Student: Which surface of the target does this binder cover?

Tutor: The target is a bacterial methylated-DNA--[protein]-cysteine S-methyltransferase, a DNA repair protein. The binder lays its first and third helices across two target helices and the neighboring loops. Every structure and outcome here is computed, and none is an experimental measurement.

Student: The target sequence is: MSAPLYTQDYQSPLGSMLLAATDTHLVGLWFYRQRYFASKVDLKQCIVASNDVLKKTQTWLDAYFAGHEIARPPLALQGSPFGVQVWQMLTTVPYGSTITYKALAICLGLKPSCARAVGNAVGHNPLAVIVPCHRVVGASGLGGYAGGLDRKRALLRHEGAVLRPGVFL

The starting binder, our first template, is: QEEEEDEDEKALKLIPKMFKKIIKAKMKNKSVEFSKEDFKVLLKALKKYAKKFKGNGEMANVIKVLEKPFEKEEKELD

Does V65->A make this binder stickier?

Tutor: No, it is predicted to be less sticky. V65, in the binder's third helix, only grazes target T92, V93, P94, T98 and I99, yet with alanine no reliable bound arrangement emerges. Valine may fill space that a lone methyl group cannot.

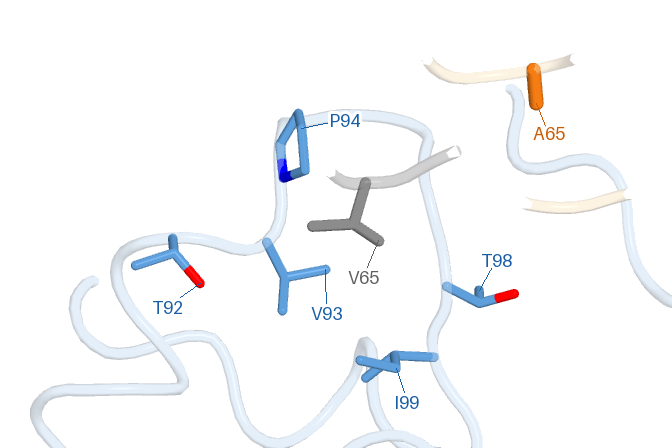
V65->A overlaid on the template's pose near target T92, V93, P94, T98 and I99, with the old side chain gray, the new one orange and target residues blue. The close-ups each come from a single predicted structure, whose polar contacts are dashed; a bond that most other predictions lack is treated as absent in the text.

Student: Does E33->P enhance binding?

Tutor: Yes, predicted binding improves, and this variant becomes the template. Neither residue at this binder loop position keeps a contact with the target, so contacts don't explain the gain. Proline might stiffen the loop in a useful shape.

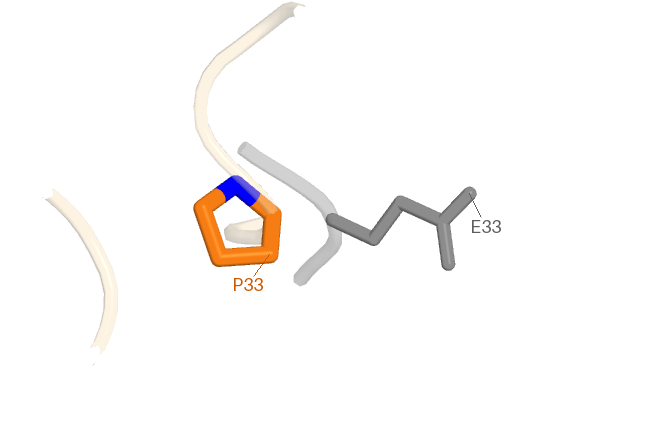
E33->P, with no target residue near enough to draw.

Student: Would K26->Y be worth keeping?

Tutor: No, predicted binding declines sharply. K26, in the binder's first helix, hydrogen bonds to the backbone of target R72, while the tyrosine variant has no dependable placement. A rigid ring probably cannot stand in for a flexible chain ending in an amine.

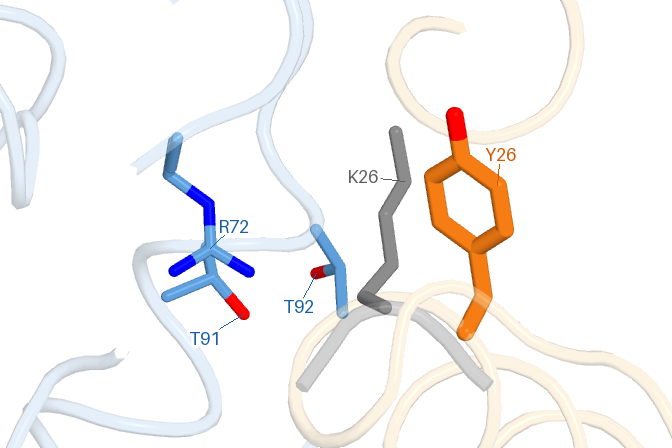
K26->Y overlaid on the template's pose near target R72, T91 and T92.

Student: Does binding get worse or better with M27->D?

Tutor: Worse, the predictions say. The binder's M27, also in the first helix, brushes target R72, L75, L77, Q88 and T91. Aspartate forms a salt bridge with R72, and binder M59 gains contact with target I106, but binder N29 loses its hydrogen bond to the R72 backbone. The charge pair may not repay that loss and the cost of placing a carboxylate near leucines.

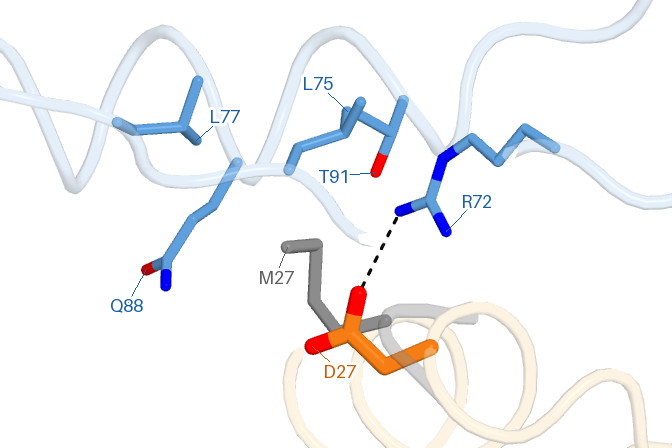
M27->D beside target R72, L75, L77, Q88 and T91.

Student: Is the binder stickier with I22->K?

Tutor: No, it is modelled as far less sticky. I22, in the first helix, rests against target T92, and with lysine the complex has no trustworthy pose. Burying a charge there is probably costly.

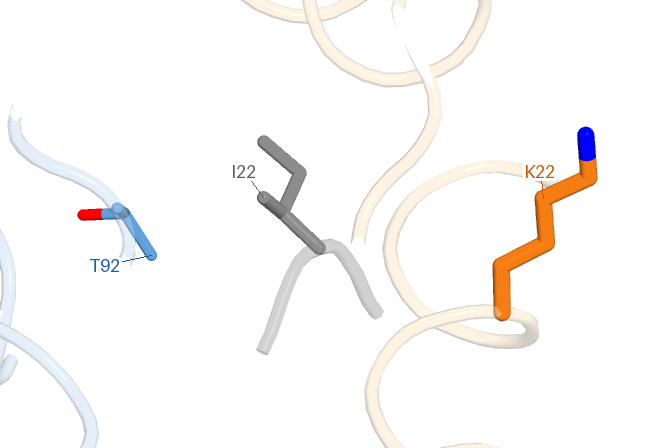
I22->K overlaid on the template's pose beside target T92.

Student: Does I22->N enhance binding?

Tutor: No, it greatly reduces predicted binding, again leaving the placement uncertain. Asparagine is neutral, so charge cannot be the whole story. Both results suggest that this position needs a nonpolar side chain against target T92.

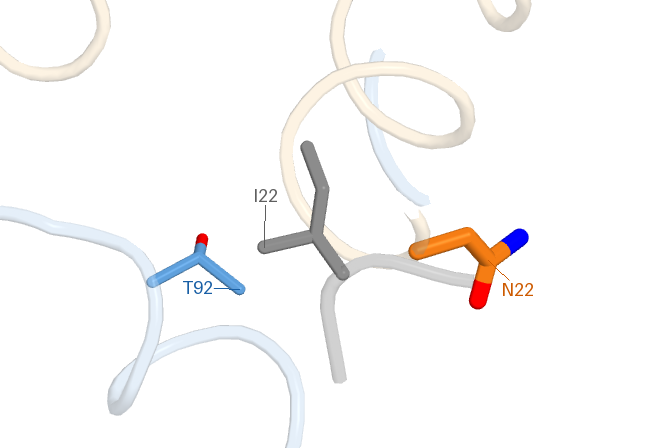
I22->N overlaid on the template's pose beside target T92.

Student: Would I15->M be worth adopting?

Tutor: No, computed binding falls steeply. I15, in the binder's first helix, lies against target I106 and C107, whereas the methionine variant finds no convincing fit. Both residues are hydrophobic, so isoleucine's compact, branched shape seems to matter.

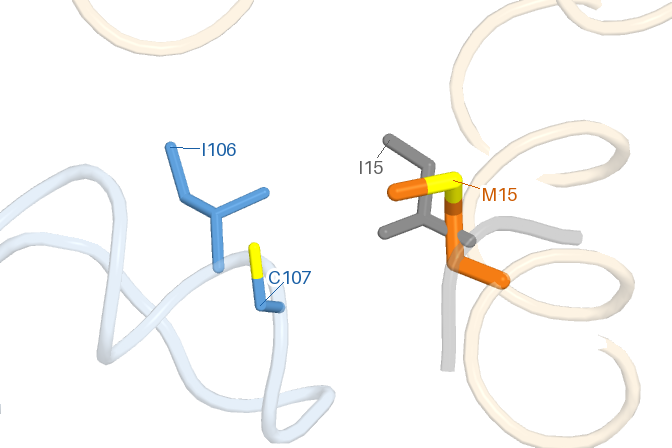
I15->M beside target I106 and C107.

Student: Is binding worse or better with F53->N?

Tutor: Most likely neither, going by the prediction. This position in the binder's second helix has no lasting target contact with either side chain, which fits the indifference. The template keeps F53.

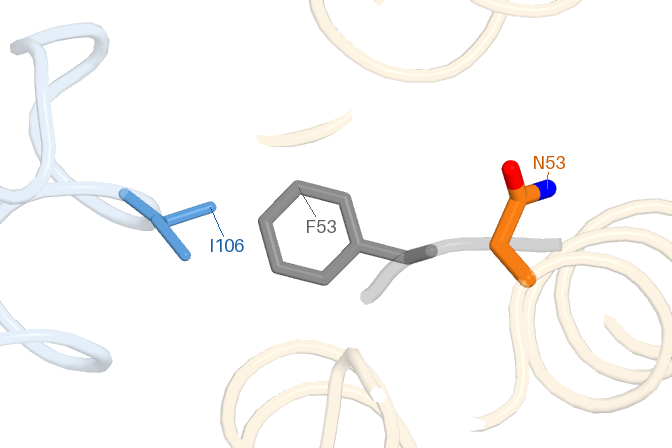
F53->N, with target I106 drawn.

Student: Do P16->I, I23->V and K26->A together make the binder stickier?

Tutor: No, much less sticky in the prediction. In the template's first helix, P16 touches target G109, I23 sits against Q88, M89 and T92, and K26 bonds to the R72 backbone. The variant has no reliable pose. Alanine cannot supply lysine's hydrogen bond, which makes it a suspect, but the substitutions cannot be judged separately here.

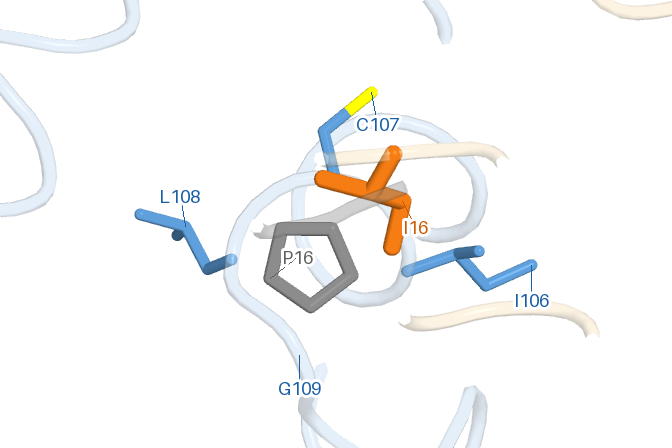
P16->I, one of this variant's substitutions, near target I106, C107, L108 and G109.

Student: Does N61->G enhance binding?

Tutor: No, it reduces predicted binding. N61, in the binder's third helix, hydrogen bonds to the backbone of target T98 and T100 and nestles against I99 and A103. Glycine keeps none of this. Binder E58 gains contact with target T100, while binder I23 loses target T92. The amide appears to anchor the helix to the target loop, and glycine may also loosen the helix itself.

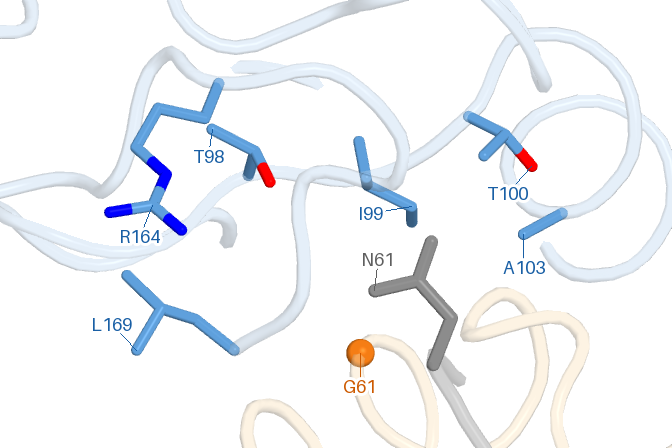
N61->G near target T98, I99, T100, A103, R164 and L169.

Student: Would P16->I, E58->T and V65->L be worth keeping as a set?

Tutor: No, modelled binding declines. The binder's I16 still touches target G109, but T58 lacks glutamate's contacts with target K102 and A103, and L65 lacks valine's contact with target I99. The binder shifts: its M27 meets target L77 and Q88, and its F39 meets V93, while N61 loses its backbone bonds and its hold on I99. Losing that anchor could explain the decline, though no single substitution can be blamed.

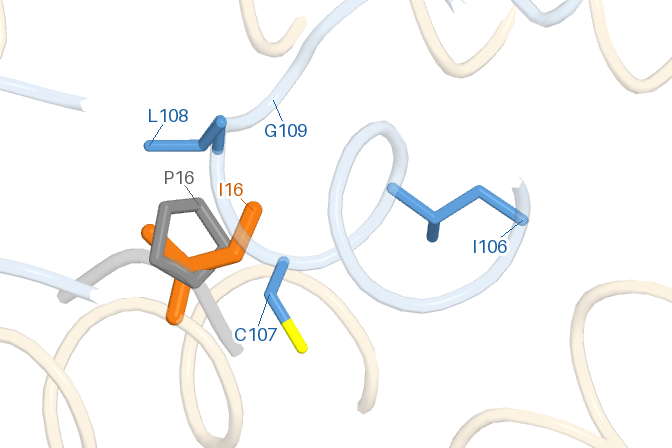
P16->I, one of this variant's substitutions, beside target I106, C107, L108 and G109.

Student: Does binding get worse or better with E58->D?

Tutor: Neither, as far as the prediction shows. At this third-helix position, the shorter acid keeps the contacts with target K102 and A103 and adds a hydrogen bond to T100. An exposed hydrogen bond may gain little over bonding to water. The template stays as it is.

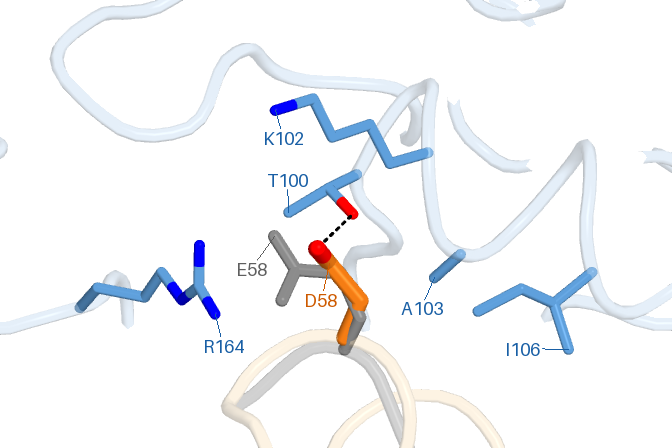
E58->D near target T100, K102, A103, I106 and R164.

Student: Does I23->V alone make the binder stickier?

Tutor: Yes, it is predicted to be stickier, and becomes the template. Valine keeps isoleucine's contacts with target Q88, M89 and T92. Binder M27 now settles against Q88, although binder E58 loses target A103. The smaller side chain may let the first helix seat more closely. It also suggests that the earlier variant containing V23 suffered from its other substitutions.

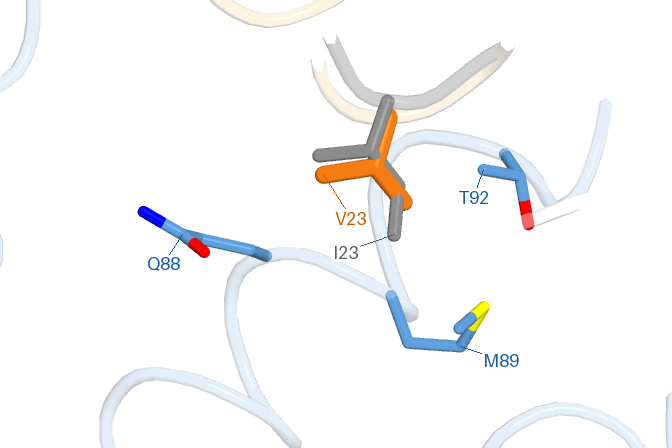
I23->V beside target Q88, M89 and T92.

Student: Does M27->F enhance binding?

Tutor: No, computed binding is reduced. Phenylalanine keeps methionine's contact with target Q88, reaches L75 and L77, and hydrogen bonds to R72 through backbone. Elsewhere, binder K68 bonds to the target's Y95 backbone, and binder E58 regains A103 but loses a hydrogen bond to T100. These mostly added contacts don't explain the decline.

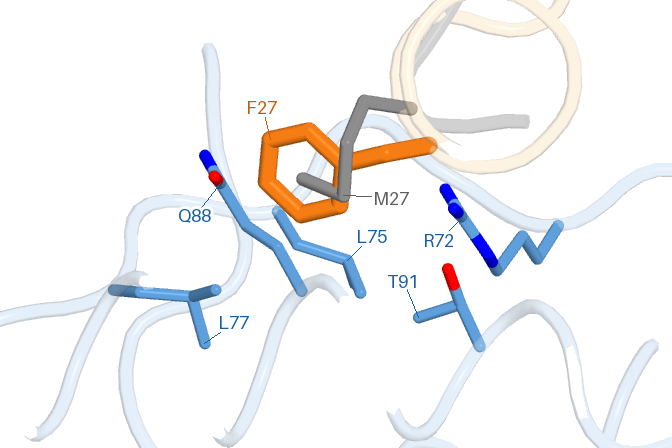
M27->F beside target R72, L75, L77, Q88 and T91.

Student: Would K20->R, E58->T and P69->V be worth keeping together?

Tutor: Yes, predicted binding improves, and all of them enter the template. Binder position 20 makes no steady contact before or after. E58 bonded to target T100 and touched K102, whereas T58 lies against K102, A103 and I106. Binder V69 rests on target P94, which proline only skimmed. Binder K72 also reaches P94, and N61 adds a hydrogen bond to T100. Removing a proline may regularize the third helix, but the credit belongs to the set.

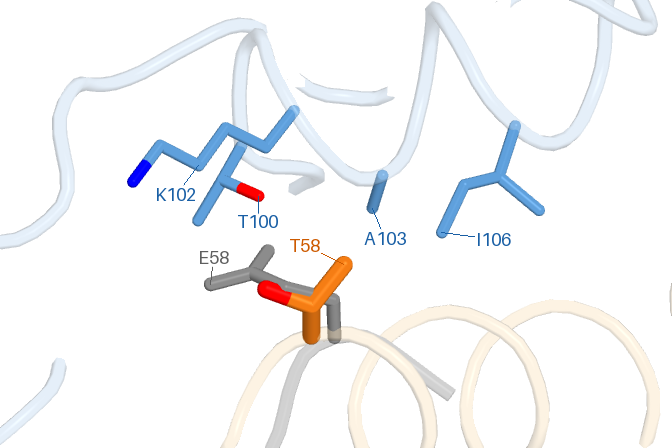
E58->T, one of this variant's substitutions, near target T100, K102, A103 and I106.

Student: On this template, is binding worse or better with M27->F?

Tutor: Worse again, by prediction. The ring adds target L75 and L77 to the Q88 contact, and binder M59 gains target I106. However, binder I15 and T58 both lose I106, and N29 loses target A71. Perhaps the ring gains its local fit by disturbing the rest of the interface.

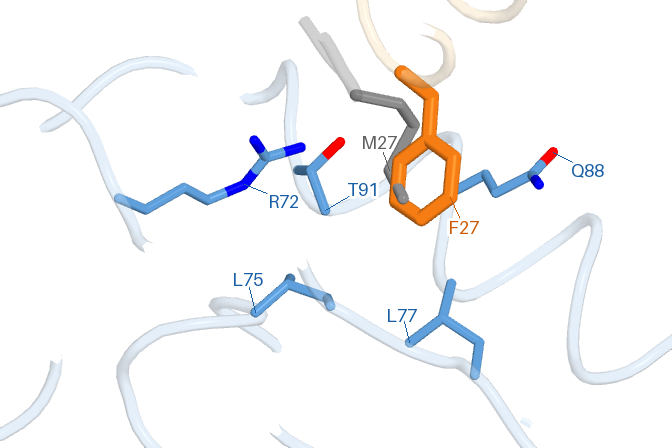
M27->F on the current template, near target R72, L75, L77, Q88 and T91.

Student: Does P16->S make the binder stickier?

Tutor: No, it is expected to be about equally sticky. Proline sits against target G109, while serine only skirts C107, L108 and G109, and binder L12 picks up target I106. The proline contact appears dispensable, though the template retains it.

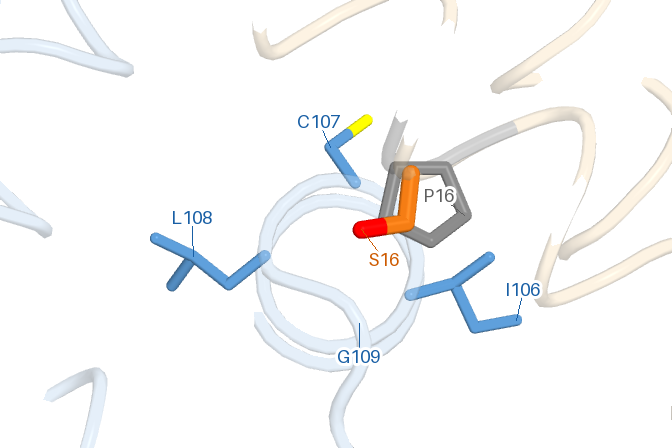
P16->S near target I106, C107, L108 and G109.

Student: Does T58->D enhance binding?

Tutor: No, predicted binding is essentially unaltered, so T58 stays. Aspartate keeps target K102 and A103, gives up I106 and bonds to T100. Meanwhile, binder M59 takes up I106 and N61 loses its added bond to T100. The neighbors seem to trade roles, which suggests that threonine was not essential to the earlier combined gain.

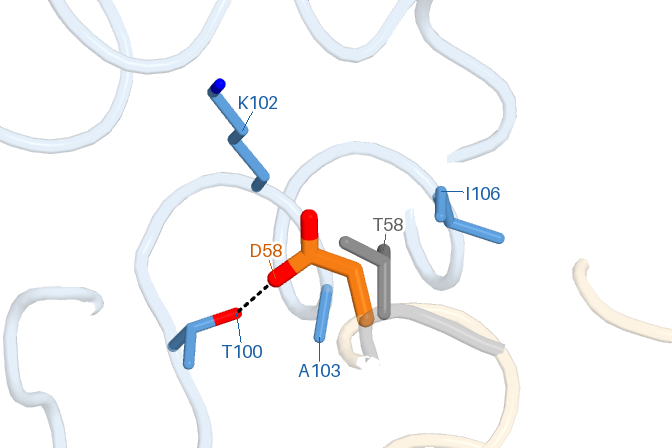
T58->D near target T100, K102, A103 and I106.

Student: Which design is best overall?

Tutor: The one carrying K20->R, I23->V, E33->P, E58->T and P69->V. It has a confidently modelled interface and is predicted to bind far better than the start.

Its sequence is: QEEEEDEDEKALKLIPKMFRKIVKAKMKNKSVPFSKEDFKVLLKALKKYAKKFKGNGTMANVIKVLEKVFEKEEKELD

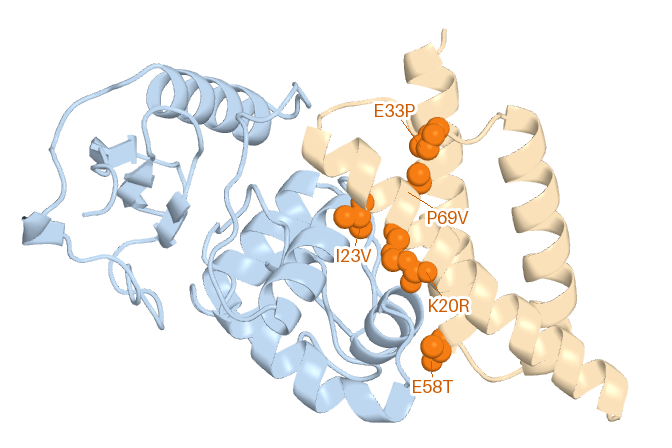
The whole final complex, with the target pale blue, the binder pale orange and side chains that differ from the start as orange spheres.

Student: So what does this target want from a binder?

Tutor: The predictions favor compact, branched, nonpolar side chains: binder I15 against target I106 and C107, I22 and V23 around T92, and V65 against I99. Binder F19 and V62 also pack against the target helices, though neither was varied. Around that core, the predictions favor polar side chains that reach target backbone, with K26 bonding to R72, and N61 to T98 and T100.

They also favor the flexible M27 beside target Q88, proline at binder loop position 33 and, as part of a set, V69 against target P94. Binder positions 16, 53 and 58 tolerate some change. The predictions argue against methionine at 15, polar residues at 22, tyrosine at 26, an acid or a ring at 27, and trimming away the side chains at 61 or 65, and they give no reason to prize an added contact that unsettles existing ones.